The target is a DUF3574 domain-containing protein from Alphaproteobacteria. Its site combines helical surface with neighbouring loops, and mixes nonpolar side chains with charged ones.

Target sequence: MNEQMIKLPPCRFWLAAVTAIFAAGRLPDAPAYAAVEACPAGTGQFTEYRVYFGRNRADAEVVSDKAWDAFRANEITPRFPAGLTVLDAAGQWRDSAGTIVSEKSKLVVILTRIDDAGLPRTDQVVQAYKKMFAQEAVLQTVATVCASF

Starting sequence of the 66-residue minibinder: EEIEFFPMKNMTLEDLLDMFDYDPKDGEVIEEDDYTIYIFYSEKLGRYIIFVYSKKEKMFYLAFKN

Predicted structure:
């Protein structure tokens, strides 16, 4: 239920185009519906979540390594026991004063099966992190990937 | 203004103090029949941080108040 539901248009949308192509005796490549493309043999389709957890508030670190480990253990791992990957990262941006600032962060990568609704669970993690560490924003990206194990 | 509680399984008071870098002497402690409540103000986070120890469940809950 959490995946983007890409619904094909009704058949009438394709009826005129398909009829004209078959009448001409040619079959051009159809436009790709990338969200529903089959994965290559030996791989399966998964939803990938990348969540970027900044460790600063203003100019000070508020999420120590101990705080991170406690948060991961209590808020992330229980929601994604099948697996997750944590990477050390550094983010950089221009603040509203025009200054380039940087911040240590943790990047969490989670893959779920398409039928396993991960987005509500990652949203719960993001909201918890914002409340515990007074964070204004947490970047999350969602993508469909082909993966094998 | 609803206060959300976050269960903190397998965490001691020392672990929670370390998580937020607090000296226990700086907080207020409220003892109730079923709970012990620790309240700290965080200058870094700009809010109150609350540890609720449930004596029945033998675990902490974490909460925050502006």
């Amino acid at each position: 239920m959490n995946e983007q539901m890409i619904k094909l248009p009704p058949c009438r949308f394709w009826l005129a185009a398909v009829t004209a192509i078959f009448a001409a005796g040619r079959l051009p490549d159809a436009p790709a519906y990338a969200a529903v493309e089959a994965c290559p043999a030996g791989t399966g389709q998964f939803t990938e979540y990348r969540v970027y957890f900044g460790r600063n508030r203003a100019d000070a670190e508020v999420v120590s390594d101990k705080a991170w480990d406690a948060f991961r253990a209590n808020e992330i791992t229980p929601r994604f026991p099948a697996g997750l990957t944590v990477l050390d990262a550094a983010g950089q941006w221009r603040d509203s004063a025009g200054t380039i600032v940087s911040e240590k962060s943790k990047l969490v990568v989670i893959l779920t099966r398409i039928d396993d609704a991960g987005l509500p669970r990652t949203d719960q993690v993001v909201q918890a992190y914002k409340k515990m560490f007074a964070q204004e924003a947490v970047l999350q990206t969602v993508a469909t990937v082909c993966a094998s194990f | 203004e609803e206060i959300e509680f976050f269960p903190m399984k397998n965490m001691t008071l020392e672990d929670l103090l370390d998580m937020f870098d607090y000296d226990p002497k700086d907080g207020e402690v409220i003892e109730e029949d079923d709970y012990t409540i620790y309240i700290f103000y965080s200058e870094k986070l700009g809010r109150y941080i609350i540890f609720v120890y449930s004596k029945k469940e033998k675990m902490f809950y974490l909460a925050f108040k502006n």

The target's helices contribute K66, A67, A70, F71, N74, E75, A128 and K131 to F133, and its loops add R57, E61, V62 and A134. All structures and effects on binding described here are computed, not measured. Each mutant is compared with the parent sequence, the best design up to that point, and every change is in the binder.

## F6N/L45D

F6, on the first strand, packs against target A128, K131 and M132, while loop residue L45 lies against target V62, F133 and A134. Predicted affinity decreases sharply, and no reliable pose emerges. Both changes put polar groups against largely nonpolar surface, so either could be responsible.

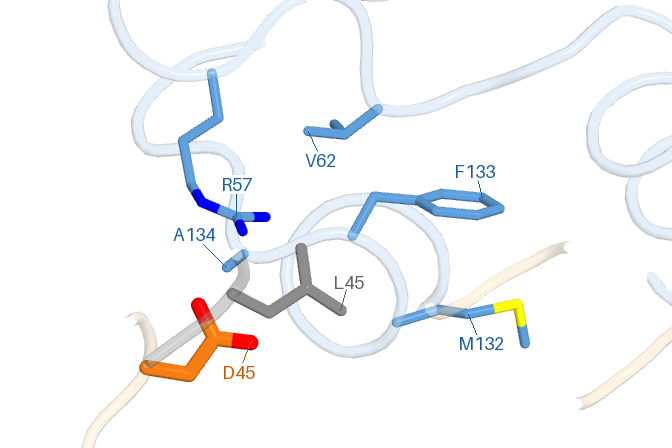
L45D beside target R57, V62 and M132 to A134, with the old side chain gray, the new one orange and target residues blue. Throughout, dashed lines are the polar contacts of just the one model drawn; only those that persist from model to model count as bonds in the text.

## E4M

E4, in a loop, forms a salt bridge with target K131. Methionine is expected to reduce affinity. The complex cannot be modelled with confidence, but losing the charge pair is a plausible cause.

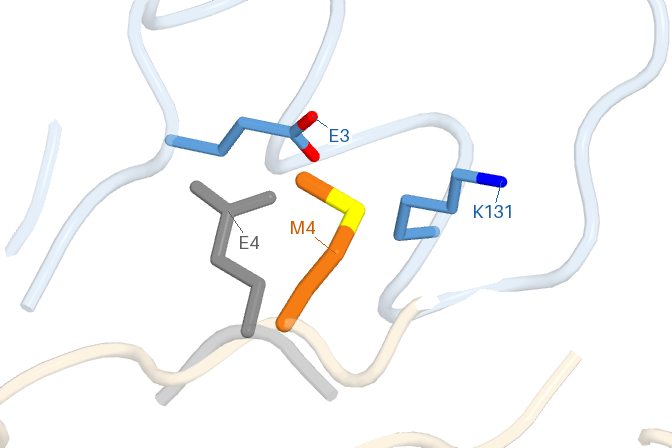
E4M with target E3 and K131.

## M11I/F20T

Loop residue M11 touches target A70, and F20, on the first helix, meets target F133. The pair is predicted to be strongly deleterious, leaving the pose uncertain. Shorter, branched side chains may fail to reach these partners.

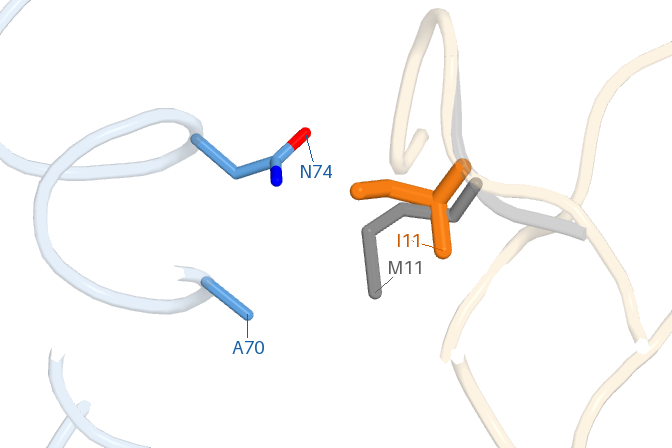
M11I near target A70 and N74, with the mutant laid onto the parent's pose.

## F6L/L62K

F6 and L62, on the first and fifth strands, both contact target M132. Predicted affinity falls steeply, with no dependable pose. A charge beside the methionine could be costly, though this mutant cannot separate that from the loss of the ring.

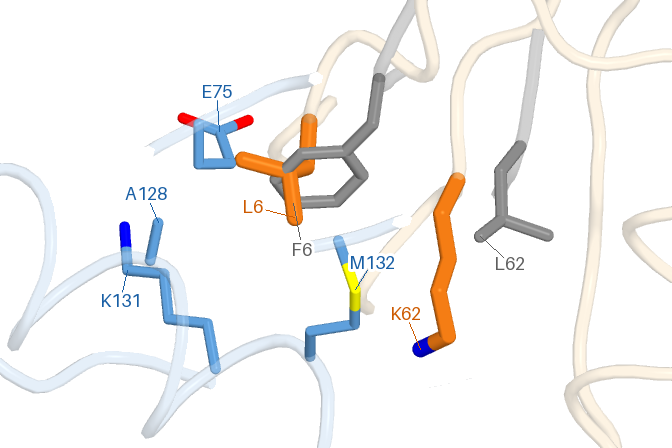
F6L/L62K with target E75, A128, K131 and M132.

## M19L/F64V

Helical M19 rests on target A67, A70 and F133, and F64, on the fifth strand, covers target K131 and M132. This mutant is expected to reduce affinity greatly, and its placement is unresolved. Both replacements are hydrophobic, which suggests that reach and shape also matter.

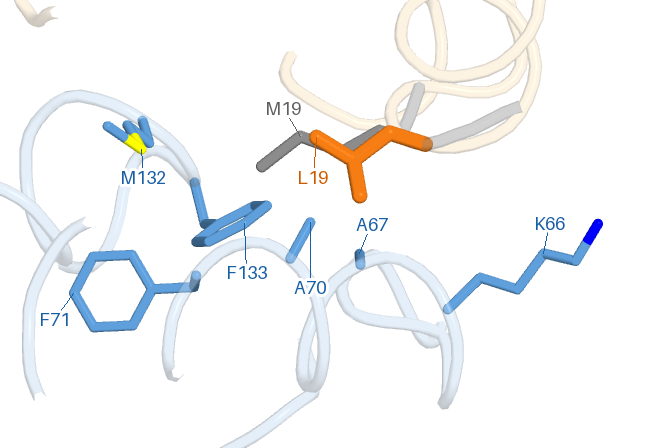
M19L among target K66, A67, A70, F71, M132 and F133, laid onto the parent's pose.

## F64Y

The ring of F64, lying against target K131 and M132, gains a hydroxyl. Predicted affinity decreases. No trustworthy pose shows why, but the polar group may be hard to accommodate in nonpolar packing.

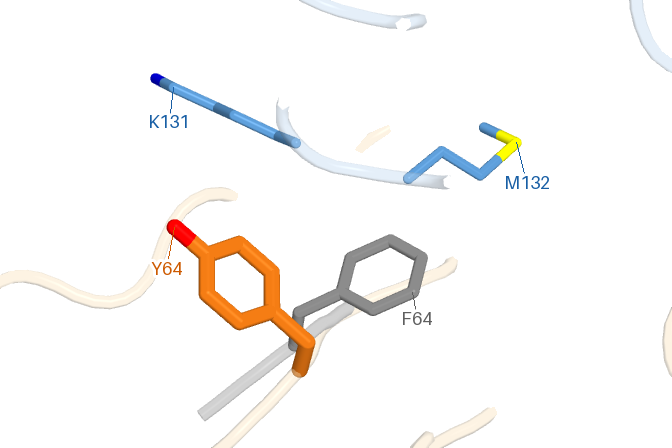
F64Y beside target K131 and M132.

## R47Q

R47, on the fourth strand, hydrogen-bonds to the backbone of target K131 and touches target A134. Glutamine is predicted to be beneficial, and the mutant becomes the parent sequence. Q47 keeps the hydrogen bond without the A134 contact, and in a shifted pose binder L45 gains a backbone hydrogen bond to target R57. A neutral donor may be better suited to a surface bearing lysine and arginine.

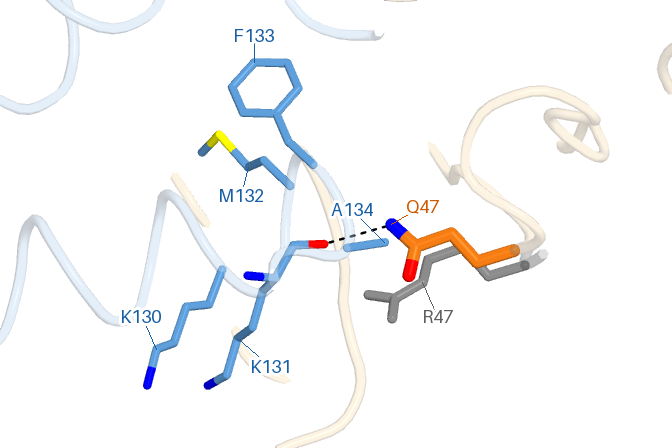
R47Q alongside target K130 to A134.

## M8W/K44Q

M8, on the first strand, contacts target N74. Loop residue K44 makes a backbone hydrogen bond to target R57. Predicted affinity increases greatly, and both changes are carried forward.

W8 spreads across target A70, F71, N74, E75 and M132, and hydrogen-bonds to E75. Q44 retains the R57 bond, adds one to the target's E61 backbone and contacts its V62. Elsewhere, binder D15 meets target K66, while binder M19 leaves target F71 and binder L45 loses its R57 bond. The indole's broad face and polar NH seem well matched to this mixed surface, but glutamine may share the credit.

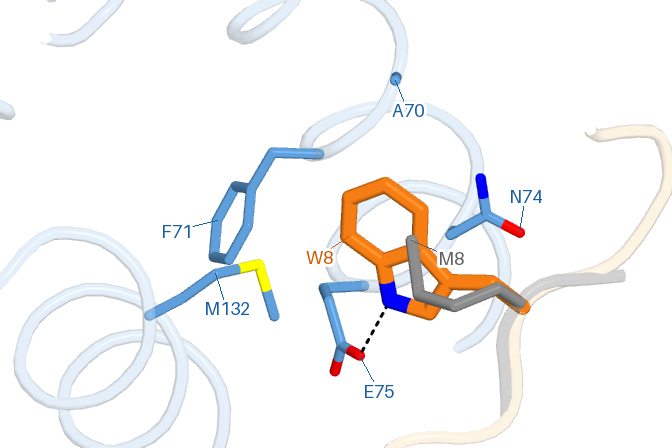
M8W against target A70, F71, N74, E75 and M132.

## L62F

In this parent, L62 only grazes target M132. Phenylalanine is expected to reduce affinity. The ring does pack against M132, but binder F20 loses that contact and binder D15 no longer packs against target K66. The extra bulk may displace neighbours.

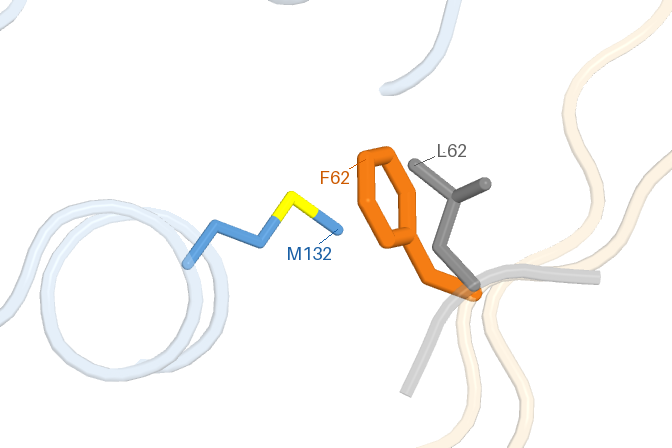
L62F next to target M132.

## D18T/L45K

Helical D18 packs and forms a salt bridge with target K66, and L45 covers target V62, F133 and A134. The combination is predicted to be highly deleterious. T18 has no lasting contact, and K45 trades the packing for a hydrogen bond to the target's M132 backbone. As the pose moves, binder M19, Q44 and Q47 also lose contacts. One new bond apparently cannot offset these losses.

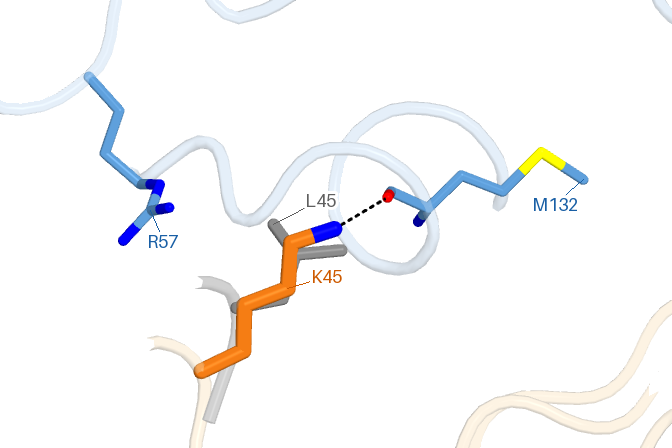
L45K near target R57 and M132, with the old binder laid onto the new pose.

## W8N/F64V

W8 spans the target surface from A70, F71, N74 and E75 to M132, which binder F64 also touches. Predicted affinity drops markedly, and the binder finds no convincing position. Removing both rings probably leaves too little packing around M132.

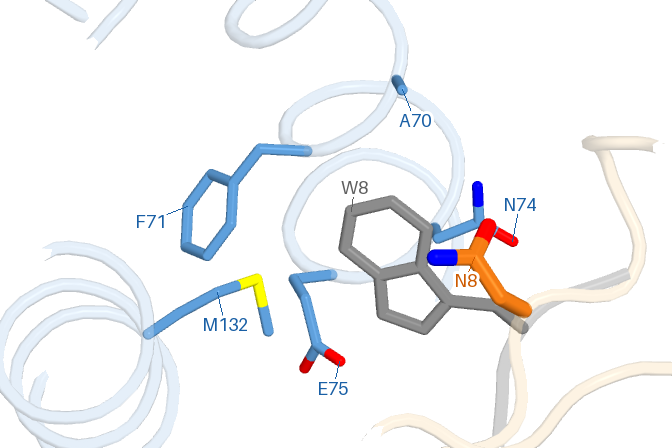
W8N with target A70, F71, N74, E75 and M132, laid onto the parent's pose.

## W8E/F64G

The same rings flanking target M132 are replaced, including the indole that bonds to target E75. A large decrease in affinity is predicted, again without a credible pose. Beyond the lost packing, glutamate could repel E75, and glycine could destabilize the binder's strand.

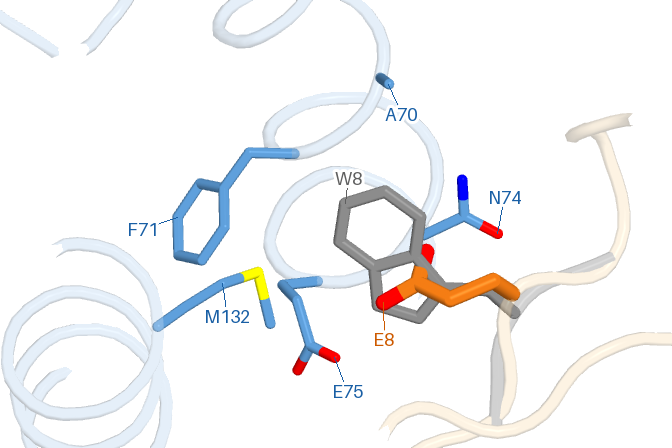
W8E with target A70, F71, N74, E75 and M132, laid onto the parent's pose.

## E4L/L45Y

E4 now only brushes target K131, while L45 sits against target V62, F133 and A134. These changes are expected to reduce affinity substantially. L4 skims target Q127. Y45 contacts target V62 and F133 and bonds to the V62 backbone, but misses A134, and binder F20 leaves target M132. Tyrosine may fit less well than leucine, although the lost acid could contribute.

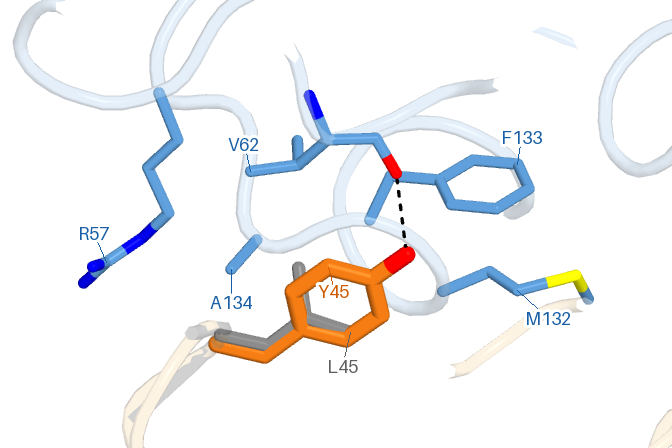
L45Y among target R57, V62 and M132 to A134.

## D15E/F64Y

Helical D15 packs and pairs its charge with target K66, and F64 contacts target M132. Predicted affinity decreases considerably. E15 holds no stable contact despite keeping the charge. Y64 still meets M132, but binder F6 and M19 lose target K131 and F133, respectively. F64Y was unfavorable alone, and the longer acid may add to the cost.

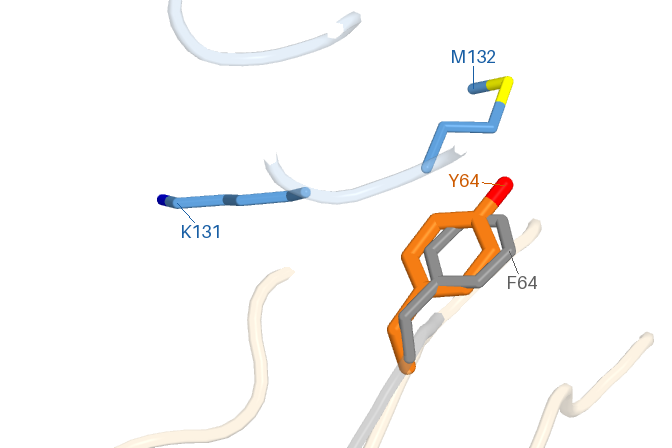
F64Y with target K131 and M132.

## Y22L/Y35K

Neither Y22, in a loop, nor Y35, on the third strand, touches the target consistently. The pair is expected to enhance affinity and joins the parent sequence. The new residues also stay off the interface. Binder L45 regains its backbone bond to target R57, while binder D15 and F20 lose packing against target K66 and M132, respectively. These contacts do not clearly explain the gain.

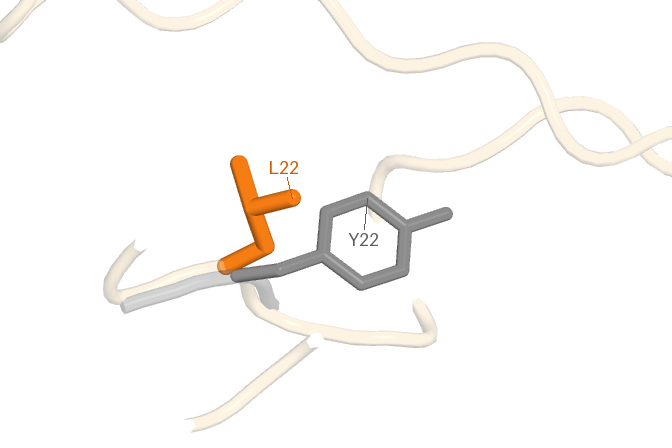
Y22L, with no target residue near enough to draw.

## F6L/W8F

F6 contacts target A128, K131 and M132, next to the broad contact W8 makes from target A70 to E75 and M132. This mutant is predicted to be strongly deleterious. L6 retains only A128, and F8 loses A70, F71 and the E75 hydrogen bond. Binder M19 and F20 pick up target F71 and M132, but binder D15 loses its salt bridge. Phenylalanine probably lacks the reach of tryptophan as well as its donor.

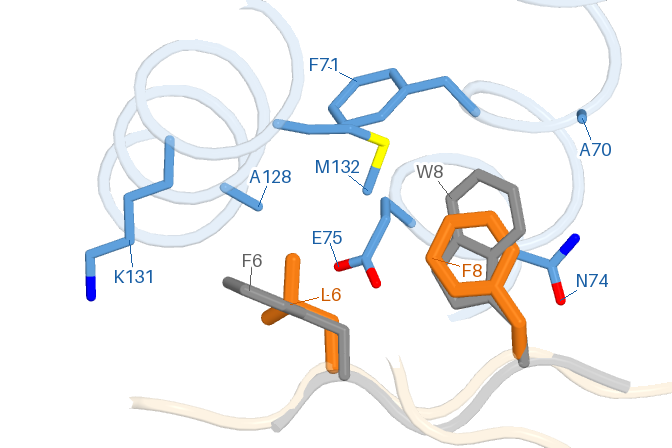
F6L/W8F with target A70, F71, N74, E75, A128, K131 and M132.

## F6L/G46D

F6 lies on target A128, K131 and M132, and G46, on the fourth strand, is in marginal contact with target R57. The result is predicted to be neutral, so the parent stays. L6 packs against target E75 and A128, and D46 still only grazes R57. Binder F20 gains target M132, while binder L45 loses its R57 bond. Leucine thus seems tolerable at position 6 when W8 is present, unless G46D masks a cost.

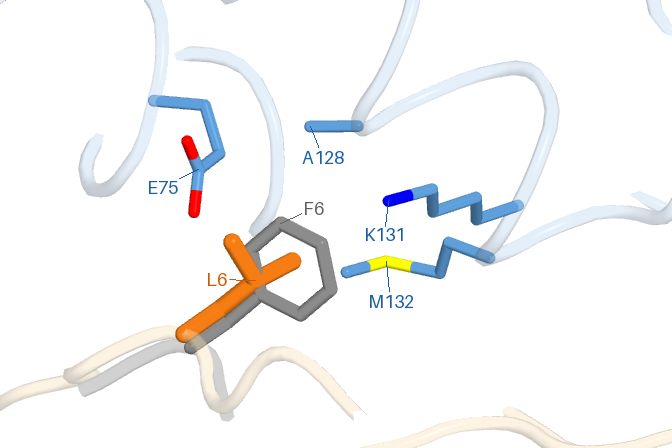
F6L beside target E75, A128, K131 and M132.

## F20L/L45A

F20 and L45 both contact target F133, and L45 also covers target V62 and A134 and bonds to R57 through its backbone. Predicted affinity decreases steeply. L20 keeps F133, but A45 scarcely reaches A134. The pose shifts, bringing binder residues 3 to 5 onto target Q127, R79 and E75, and breaking the contacts of binder E4 and F6 with target K131 and of F6 with A128. Lost packing at position 45 is a likely cause, though it is not isolated.

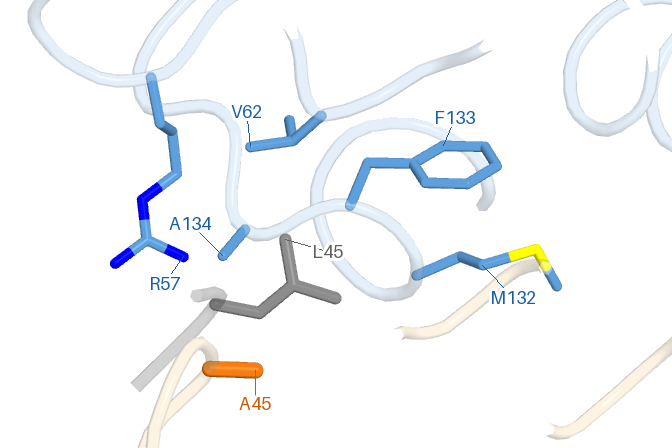
L45A with target R57, V62 and M132 to A134.

## What the target favors

The best design carries M8W/Y22L/Y35K/K44Q/R47Q. Its predicted affinity is far above that of the start, and its interface is modelled with confidence.

Final sequence: EEIEFFPWKNMTLEDLLDMFDLDPKDGEVIEEDDKTIYIFYSEQLGQYIIFVYSKKEKMFYLAFKN

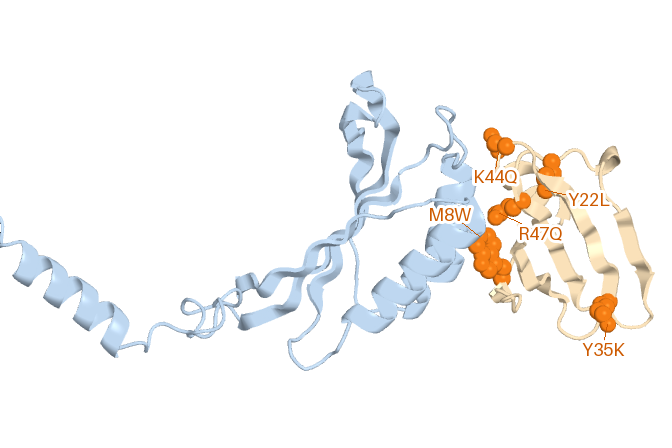
The final complex, with the target pale blue, the binder pale orange and changed side chains as orange spheres.

The predictions favor nonpolar coverage of target M132, F133 and the helical face around A70. On the binder, that means tryptophan at 8, which also bonds to target E75, phenylalanine at 64 and leucine at 45, supported by F6, M11, M19 and F20. Position 6 may accept leucine. Every mutant replacing W8 or L45 is predicted to bind much more weakly, although each includes a second change.

Around this core, the predictions favor acids at binder positions 4, 15 and 18, facing target K131 and K66, and glutamines at 44 and 47 that bond to the target's backbone. They argue against charges in the hydrophobic patch, small side chains at 8, 45 or 64, a hydroxyl at 64 and an aromatic ring at 62.